The target is a signal-transduction protein containing cAMP-binding and CBS domains, from Pyrobaculum.

Target sequence: MKVKSLASTPAVTAPPETPIREIAAIMVRRRIGLVVLTRSEELVGVISERDIVRAVAQDIDMAKPAETIATRHVVTIDAEADIKEAVALFRRHNIRHLVVVNKGQIYGVLSIRDLVREKELLAGLEEYATVQADALWIVGD

Starting nanobody, numbered sequentially along the chain: DVQLQESGGGLVQAGGSLRLSCAASGSSPKFQFMGWWRQAPGKEREFVARINLDGFTSLADSVKGRFTISIDSAENTLALQMNRLKPEDTAVYYCFANNNRFYWGQGTQVTVSS

Modelled complex:
């Protein structure tokens, strides 16, 4: 299964100059945990809920530009990549979101929740629809 | 200041092989993944193959079994081995690399004569 099949598109973006408070408002309004910072459609960073929580704990002024607290070393994945690659990246970097790129441009965002929901749905469908495969595994042990 | 340079394109008869290479010039960052896209005249650019630093690969269905993508021992050198070439493989092939920035090569022409 390819990343592009599960990614949320389009990515929610904002200029890096956007106040931190407005980024938080976007997250609440859109019910998302990551906003991608772009300048002239180029990726300059991301802001996660973790970044905002950290900024609050550090008494950073919420009127400051988002870029002042942004994560600049963004983990990306190609839309044509297999989901197994995404799992490896989530684990290696201890992150909850990946920025999805297609044709060198920002395509969307993939969350670890998207992978979990898809796996749970497929497992549930296999359980109800494919009794023979489950029977073989049970019999083997 | 980083530029990708493709090489290895050219004219080849159907059934033949070509090996494309892509190297970064200057002080290049470590890329998260690299790949190849191609564009035939009058068509949109289409995906060919990609690879990441861990060796995860993906190929377009139209080239599976014929093309192989690899990273050479130099970490910023990418190769595409193209076997059993067909006239429909005729296109400009573009190298692509990504970290926080997006890099595209200038393209190299591959022409497959029937």

All structures and binding effects described here came from computation, not from measurement.

The first mutant was Phe33Tyr/Arg50Gln. The binder's Phe33, in CDR1, lay against the target's Thr76, Ile77, Asp78 and Val101, while Arg50, in CDR2, formed salt bridges with the target's Asp78 and Glu85. When you put these swaps into the binder, predicted affinity fell sharply. No reliable pose emerged. Neutral glutamine cannot form salt bridges, which may explain the loss, although the tyrosine could also have contributed.

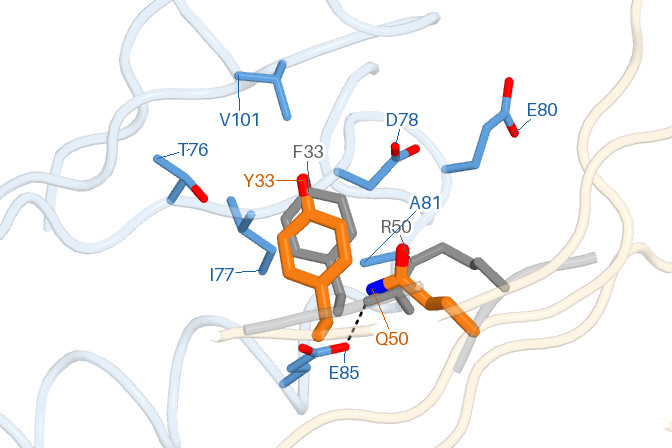
Phe33Tyr/Arg50Gln near the target's Thr76, Asp78, Glu85 and Val101, with old side chains gray, new ones orange and target residues blue. In every panel, a dashed line is a polar contact in that particular model; the text goes by what most predictions agree on, which may be fewer bonds.

Next came Asp54Val/Asn100Asp. Asp54, in CDR2, paired with Arg92 on a target helix, and Asn100, in CDR3, hydrogen-bonded to the backbone of the target's Arg72. In simulations, this mutant was predicted to bind far less favorably than the parent sequence, the best design so far. Its placement was uncertain. Valine gave up a charge pair, and aspartate lacks asparagine's hydrogen-bond donor, so either swap could have been responsible.

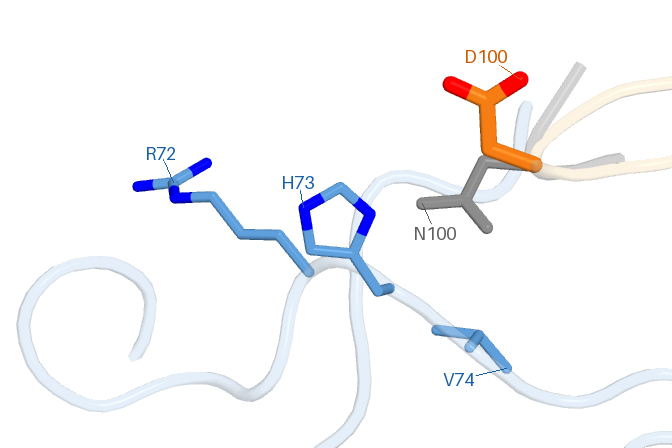
Asn100Asp, overlaid on the parent's pose, beside the target's Arg72, His73 and Val74.

Phe33Met/Arg50Phe replaced the binder's ring over target Thr76 and its arginine between target Asp78 and Glu85. In silico, the pair was expected to lower affinity greatly. The complex could not be modelled with confidence. Phenylalanine offers no charge to an acidic patch, a plausible cost, though it could not be separated from the effect of methionine.

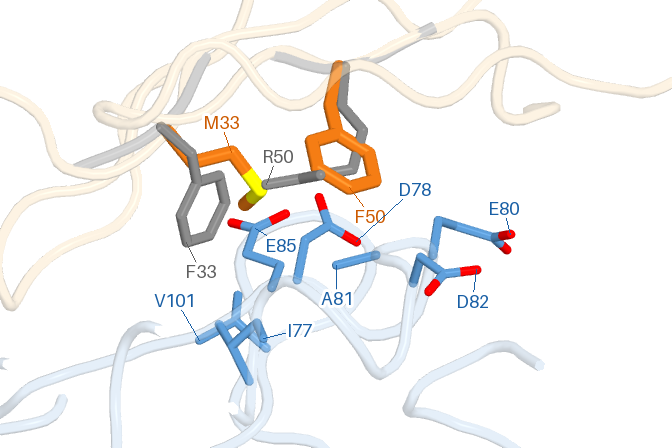
Phe33Met/Arg50Phe, overlaid on the parent's pose, with the target's Asp78, Glu80, Glu85 and Val101.

In Asn52His/Phe96Tyr, the outgoing CDR2 asparagine had hydrogen-bonded to the target's Glu85, while the CDR3 phenylalanine had only grazed the target's Asp78. With both swaps in the binder, computed affinity dropped steeply. There was no trustworthy pose to inspect. Histidine's ring may have fitted poorly where a small amide sat, or the added hydroxyl at position 96 may have been hard to accommodate.

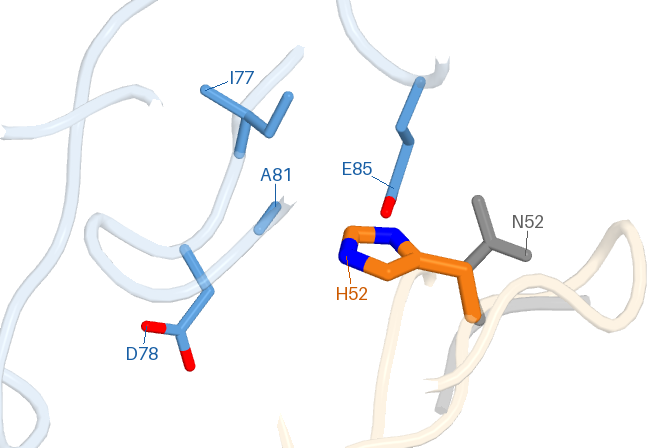
Asn52His, overlaid on the parent's pose, near the target's Asp78, Ala81 and Glu85.

Asp54Pro/Phe96Ile changed the binder's salt-bridge partner for target Arg92, along with its light touch on target Asp78. The simulated mutant was expected to bind much less favorably than the parent sequence. It found no convincing position on the target. Proline restricts the backbone and might have distorted CDR2, while a branched isoleucine might have unsettled the base of CDR3.

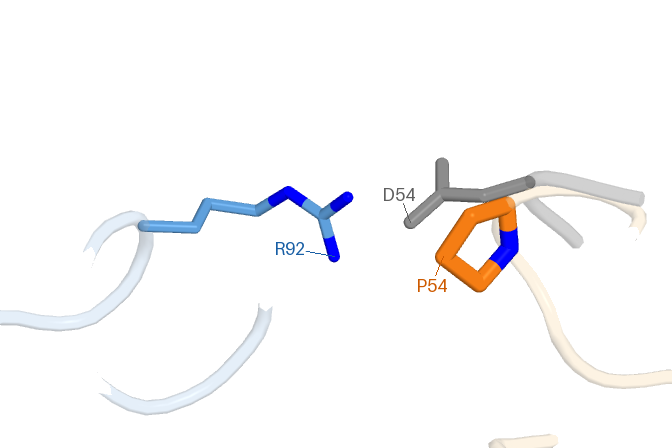
Asp54Pro, overlaid on the parent's pose, next to the target's Arg92.

Phe33Ala/Ser58Tyr altered the ring resting on the target's Thr76 to Asp78 stretch and a CDR2 serine that hydrogen-bonded to the backbone of target Glu80. In silico, these swaps were predicted to weaken binding severely. No dependable complex resulted. Alanine would have removed packing without offering a polar contact in return, and tyrosine may have been too bulky for the serine's place.

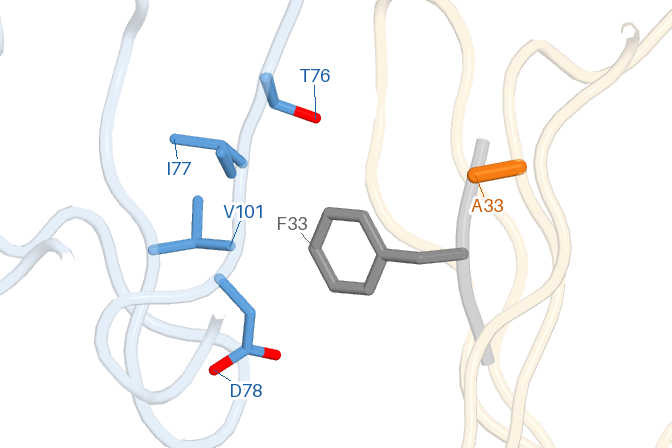
Phe33Ala with the target's Thr76, Ile77, Asp78 and Val101.

Phe33Trp/Phe56Leu exchanged two binder rings, the first over target Thr76 and Asp78, the second, in CDR2, against the helix residues Glu85 and Ala88 of the target. When you put them in together, modelled affinity fell a long way. The pose was left unresolved. Tryptophan may have crowded its site, or leucine may have covered the helix less well than a flat ring.

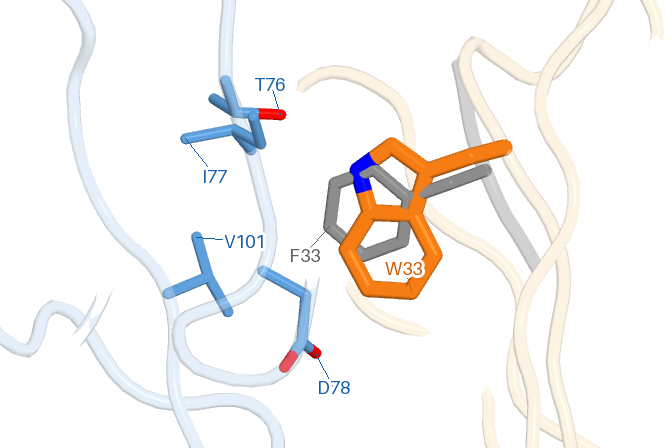
Phe33Trp with the target's Thr76, Ile77, Asp78 and Val101.

Asn100Gln/Arg101Lys made two conservative swaps in CDR3. Asn100 had bonded to the backbone of target Arg72, and the binder's Arg101 had no lasting contact. In simulations, the mutant was predicted to bind more favorably than the parent sequence, and took its place. Gln100 hydrogen-bonded to the target backbone at both Arg72 and Val74 and packed against Leu43 and Val74. Lys101 brushed the target's Glu42, while the binder's Trp104 lost its packing on target Gly104. Glutamine's extra methylene probably gave it useful reach, although lysine may have shared in the gain.

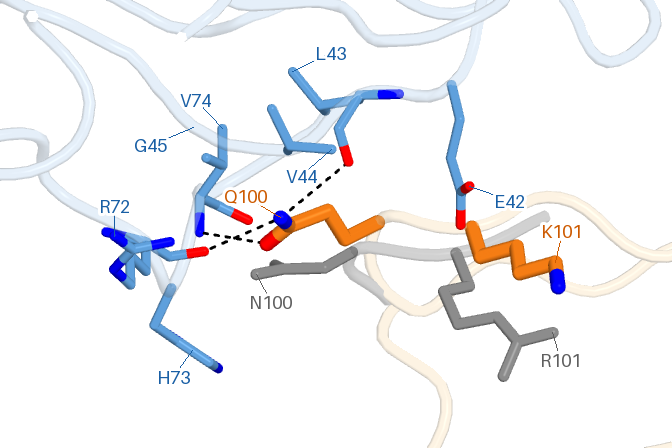
Asn100Gln/Arg101Lys with the target's Glu42, Leu43, Arg72 and Val74.

Leu53Ser/Asp54Leu followed in CDR2, where Leu53 had no steady hold on the target and Asp54 had its salt bridge to target Arg92. In silico, the pair was expected to raise affinity, and it was carried forward. Ser53 made no steady contact either, but Leu54 packed against Arg92. An arginine has a hydrocarbon stem as well as a charged tip, so a nonpolar neighbor can suit it. Since valine and proline had fared badly here in other pairings, leucine's shape may have mattered, or the accompanying swaps may have made the difference.

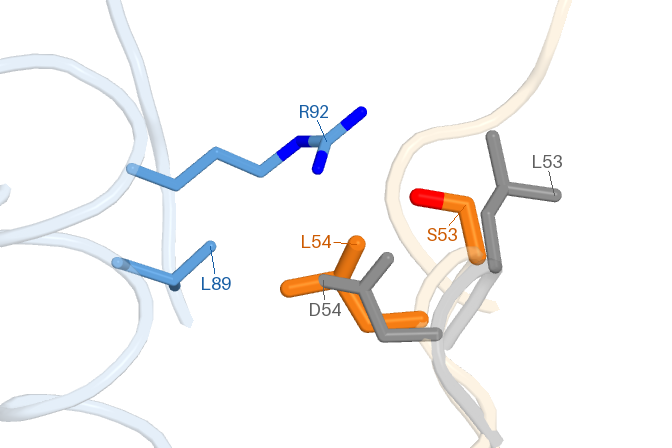
Leu53Ser/Asp54Leu near the target's Leu89 and Arg92.

Gln100Asn/Lys101Arg restored the original CDR3 in this new background. Gln100 had been packing on the target's Leu43, His73 and Val74 and bonding to its backbone, with Lys101 just reaching Glu42. When you put the old residues back, predicted affinity fell sharply. Asn100 kept the backbone bonds to Arg72 and Val74 but lost the packing, Arg101 had no steady contact, and the binder's Gln32 lost a hydrogen bond to target Thr76. This suggested that the backbone bonds alone did not account for the value of the Gln100/Lys101 pair.

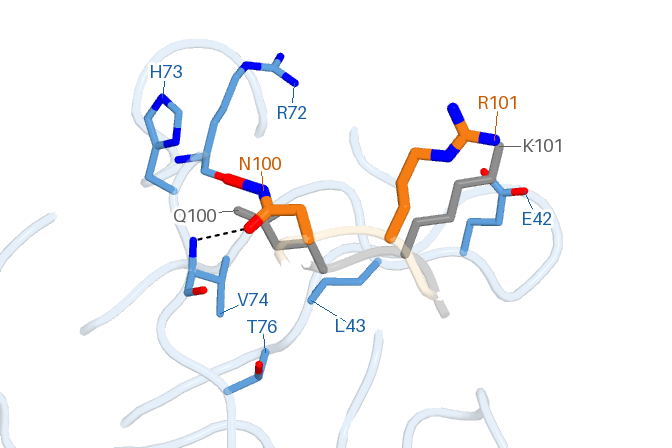
Gln100Asn/Lys101Arg with the target's Glu42, Leu43, Arg72, Val74 and Thr76.

Phe56Val/Phe102Ile replaced the binder's ring on target Glu85 and Ala88 and a CDR3 ring lying across the target's Val101, Lys103 and Gly104. In simulations, this mutant's computed binding was far less favorable than that of the parent sequence. It could not be placed reliably. Both new side chains are smaller and branch close to the backbone, so they may have been unable to cover the same surfaces.

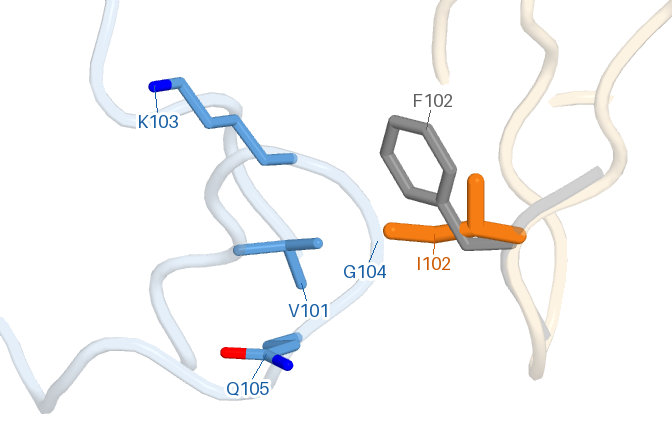
Phe102Ile, overlaid on the parent's pose, with the target's Val101, Lys103, Gly104 and Gln105.

In Phe56Ile/Ser58Arg, the phenylalanine again came off the target's helix, and Ser58 by now only skimmed the target loop of Glu80, Ala81 and Asp82. In silico, the swaps were expected to cost a great deal of affinity. No credible pose was found. Arginine might seem a natural partner for that acidic loop, but any attraction was apparently outweighed by its bulk or by the missing ring.

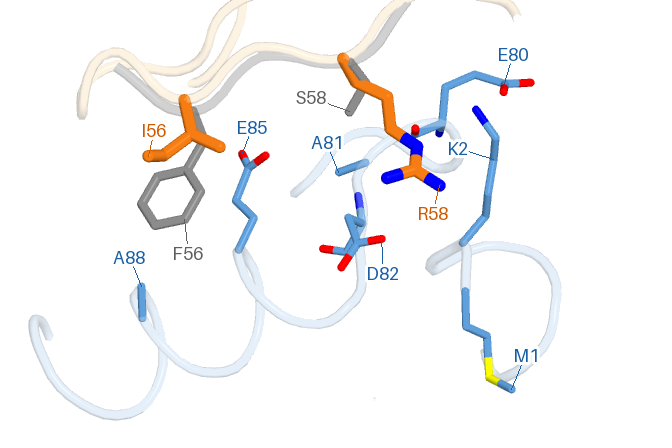
Phe56Ile/Ser58Arg, overlaid on the parent's pose, near the target's Glu80, Asp82, Glu85 and Ala88.

Phe33Ile/Phe56Ile substituted isoleucine for the binder rings touching target Thr76, Ile77 and Asp78 on one side and Glu85 and Ala88 on the other. With these in the binder, computed affinity dropped heavily. The binding geometry remained uncertain. Both positions stayed hydrophobic, which suggested that greasiness alone was not enough for at least one of them.

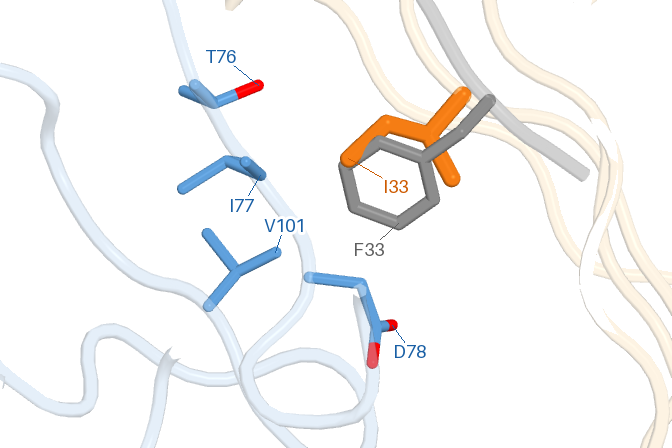
Phe33Ile with the target's Thr76, Ile77, Asp78 and Val101.

Phe33Ser/Phe56Tyr revisited the same two rings, one over the target's Asp78 and its neighbors, the other on Glu85 and Ala88. The simulated mutant was predicted to bind more favorably than the parent sequence and succeeded it. Ser33 traded packing for a hydrogen bond to Asp78, Tyr56 kept the helix contacts, and the binder's Phe102 gained packing on target Gln105. A small hydroxyl donor plausibly suited the carboxylate, which alanine could not have bonded to and tyrosine may have overshot, while position 56 stayed aromatic. Neither swap was tested alone, so the credit belonged to the pair.

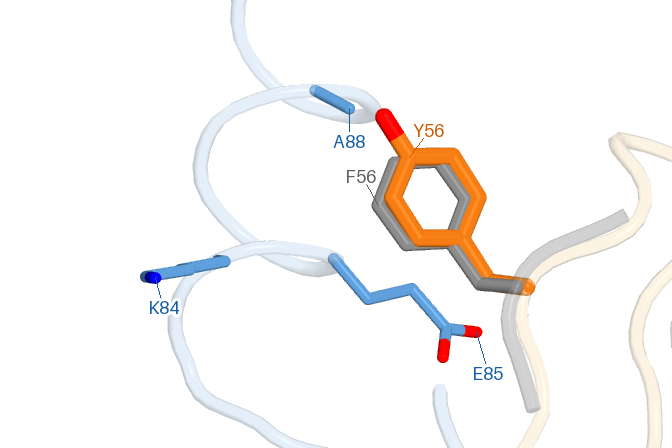
Phe56Tyr beside the target's Lys84, Glu85 and Ala88.

Pro29Val/Asn99Asp changed a CDR1 and a CDR3 residue, neither in steady contact with the target. In silico, the pair was predicted to reduce affinity greatly. No reliable complex was obtained, and the parent's contacts did not explain why. Altered loop shape or the added negative charge were possible causes.

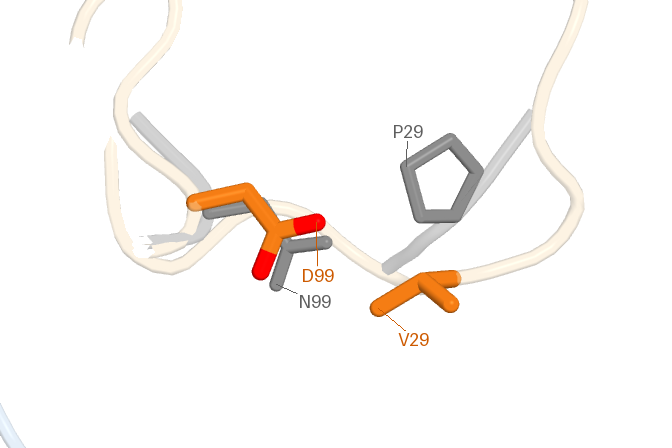
Pro29Val/Asn99Asp, overlaid on the parent's pose, with no target residue near enough to be drawn.

Asn52Leu/Tyr56Phe altered two binder residues meeting the target's Glu85, the asparagine through a hydrogen bond and the tyrosine through packing that extended to Ala88. When you put both into the binder, predicted affinity fell steeply. The pose was again in doubt. Phenylalanine had served at position 56 in earlier parents, so suspicion fell mainly on leucine, whose side chain cannot hydrogen-bond to glutamate, though the lost tyrosine hydroxyl may also have counted.

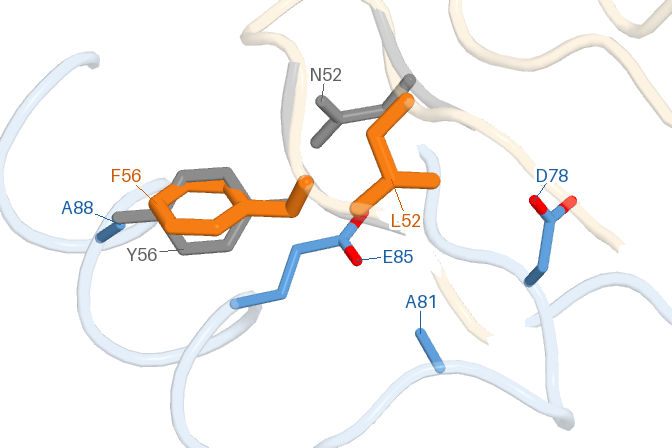
Asn52Leu/Tyr56Phe, overlaid on the parent's pose, with the target's Asp78, Ala81, Glu85 and Ala88.

The best design overall carried Phe33Ser/Leu53Ser/Asp54Leu/Phe56Tyr/Asn100Gln/Arg101Lys. It was predicted to bind far better than the starting nanobody, with a confidently modelled interface.

Final sequence: DVQLQESGGGLVQAGGSLRLSCAASGSSPKFQSMGWWRQAPGKEREFVARINSLGYTSLADSVKGRFTISIDSAENTLALQMNRLKPEDTAVYYCFANNQKFYWGQGTQVTVSS

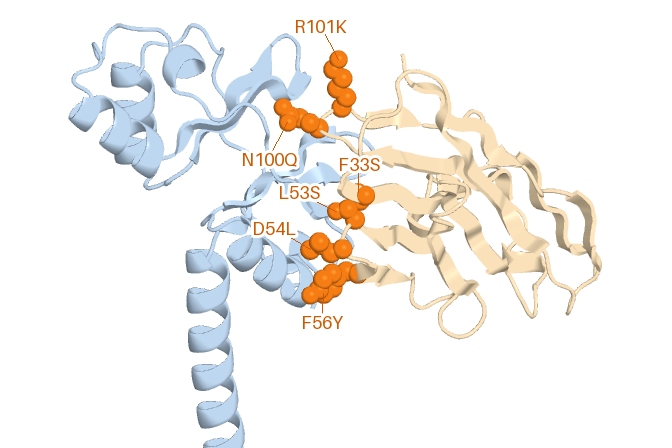
The whole final complex, with the target pale blue, the binder pale orange and the side chains that differ from the start as orange spheres.

For this target, the predictions favored a positive charge and compact hydrogen-bond donors facing the acidic center of the site: binder Arg50 bridging Asp78 and Glu85, Ser33 bonding to Asp78, and Asn52 to Glu85. Against the target's helix they favored an aromatic ring at binder position 56 and leucine at 54, alongside Ser53. Around the target's Arg72, Val74 and Thr76, they favored the amides of Gln32, Asn98 and Gln100, the last long enough to pack on Leu43 too. In the final model, the binder's Lys101 and Glu44 formed salt bridges with target Glu42 and Lys103, respectively. Binder rings supplied further packing, with Phe47 on Glu80, Trp37 and Trp104 on Lys103, and Phe96 and Phe102 around Gly104.

The predictions disfavored mutants that removed the binder's charge at position 50, replaced Asn52, put aliphatic side chains at 56 or 102, added bulk at 58 or shortened Gln100. Even swaps away from direct contact, at 29 and 99, proved costly in the models. Because every swap came with a partner, these preferences were firmer for the combinations than for any single residue.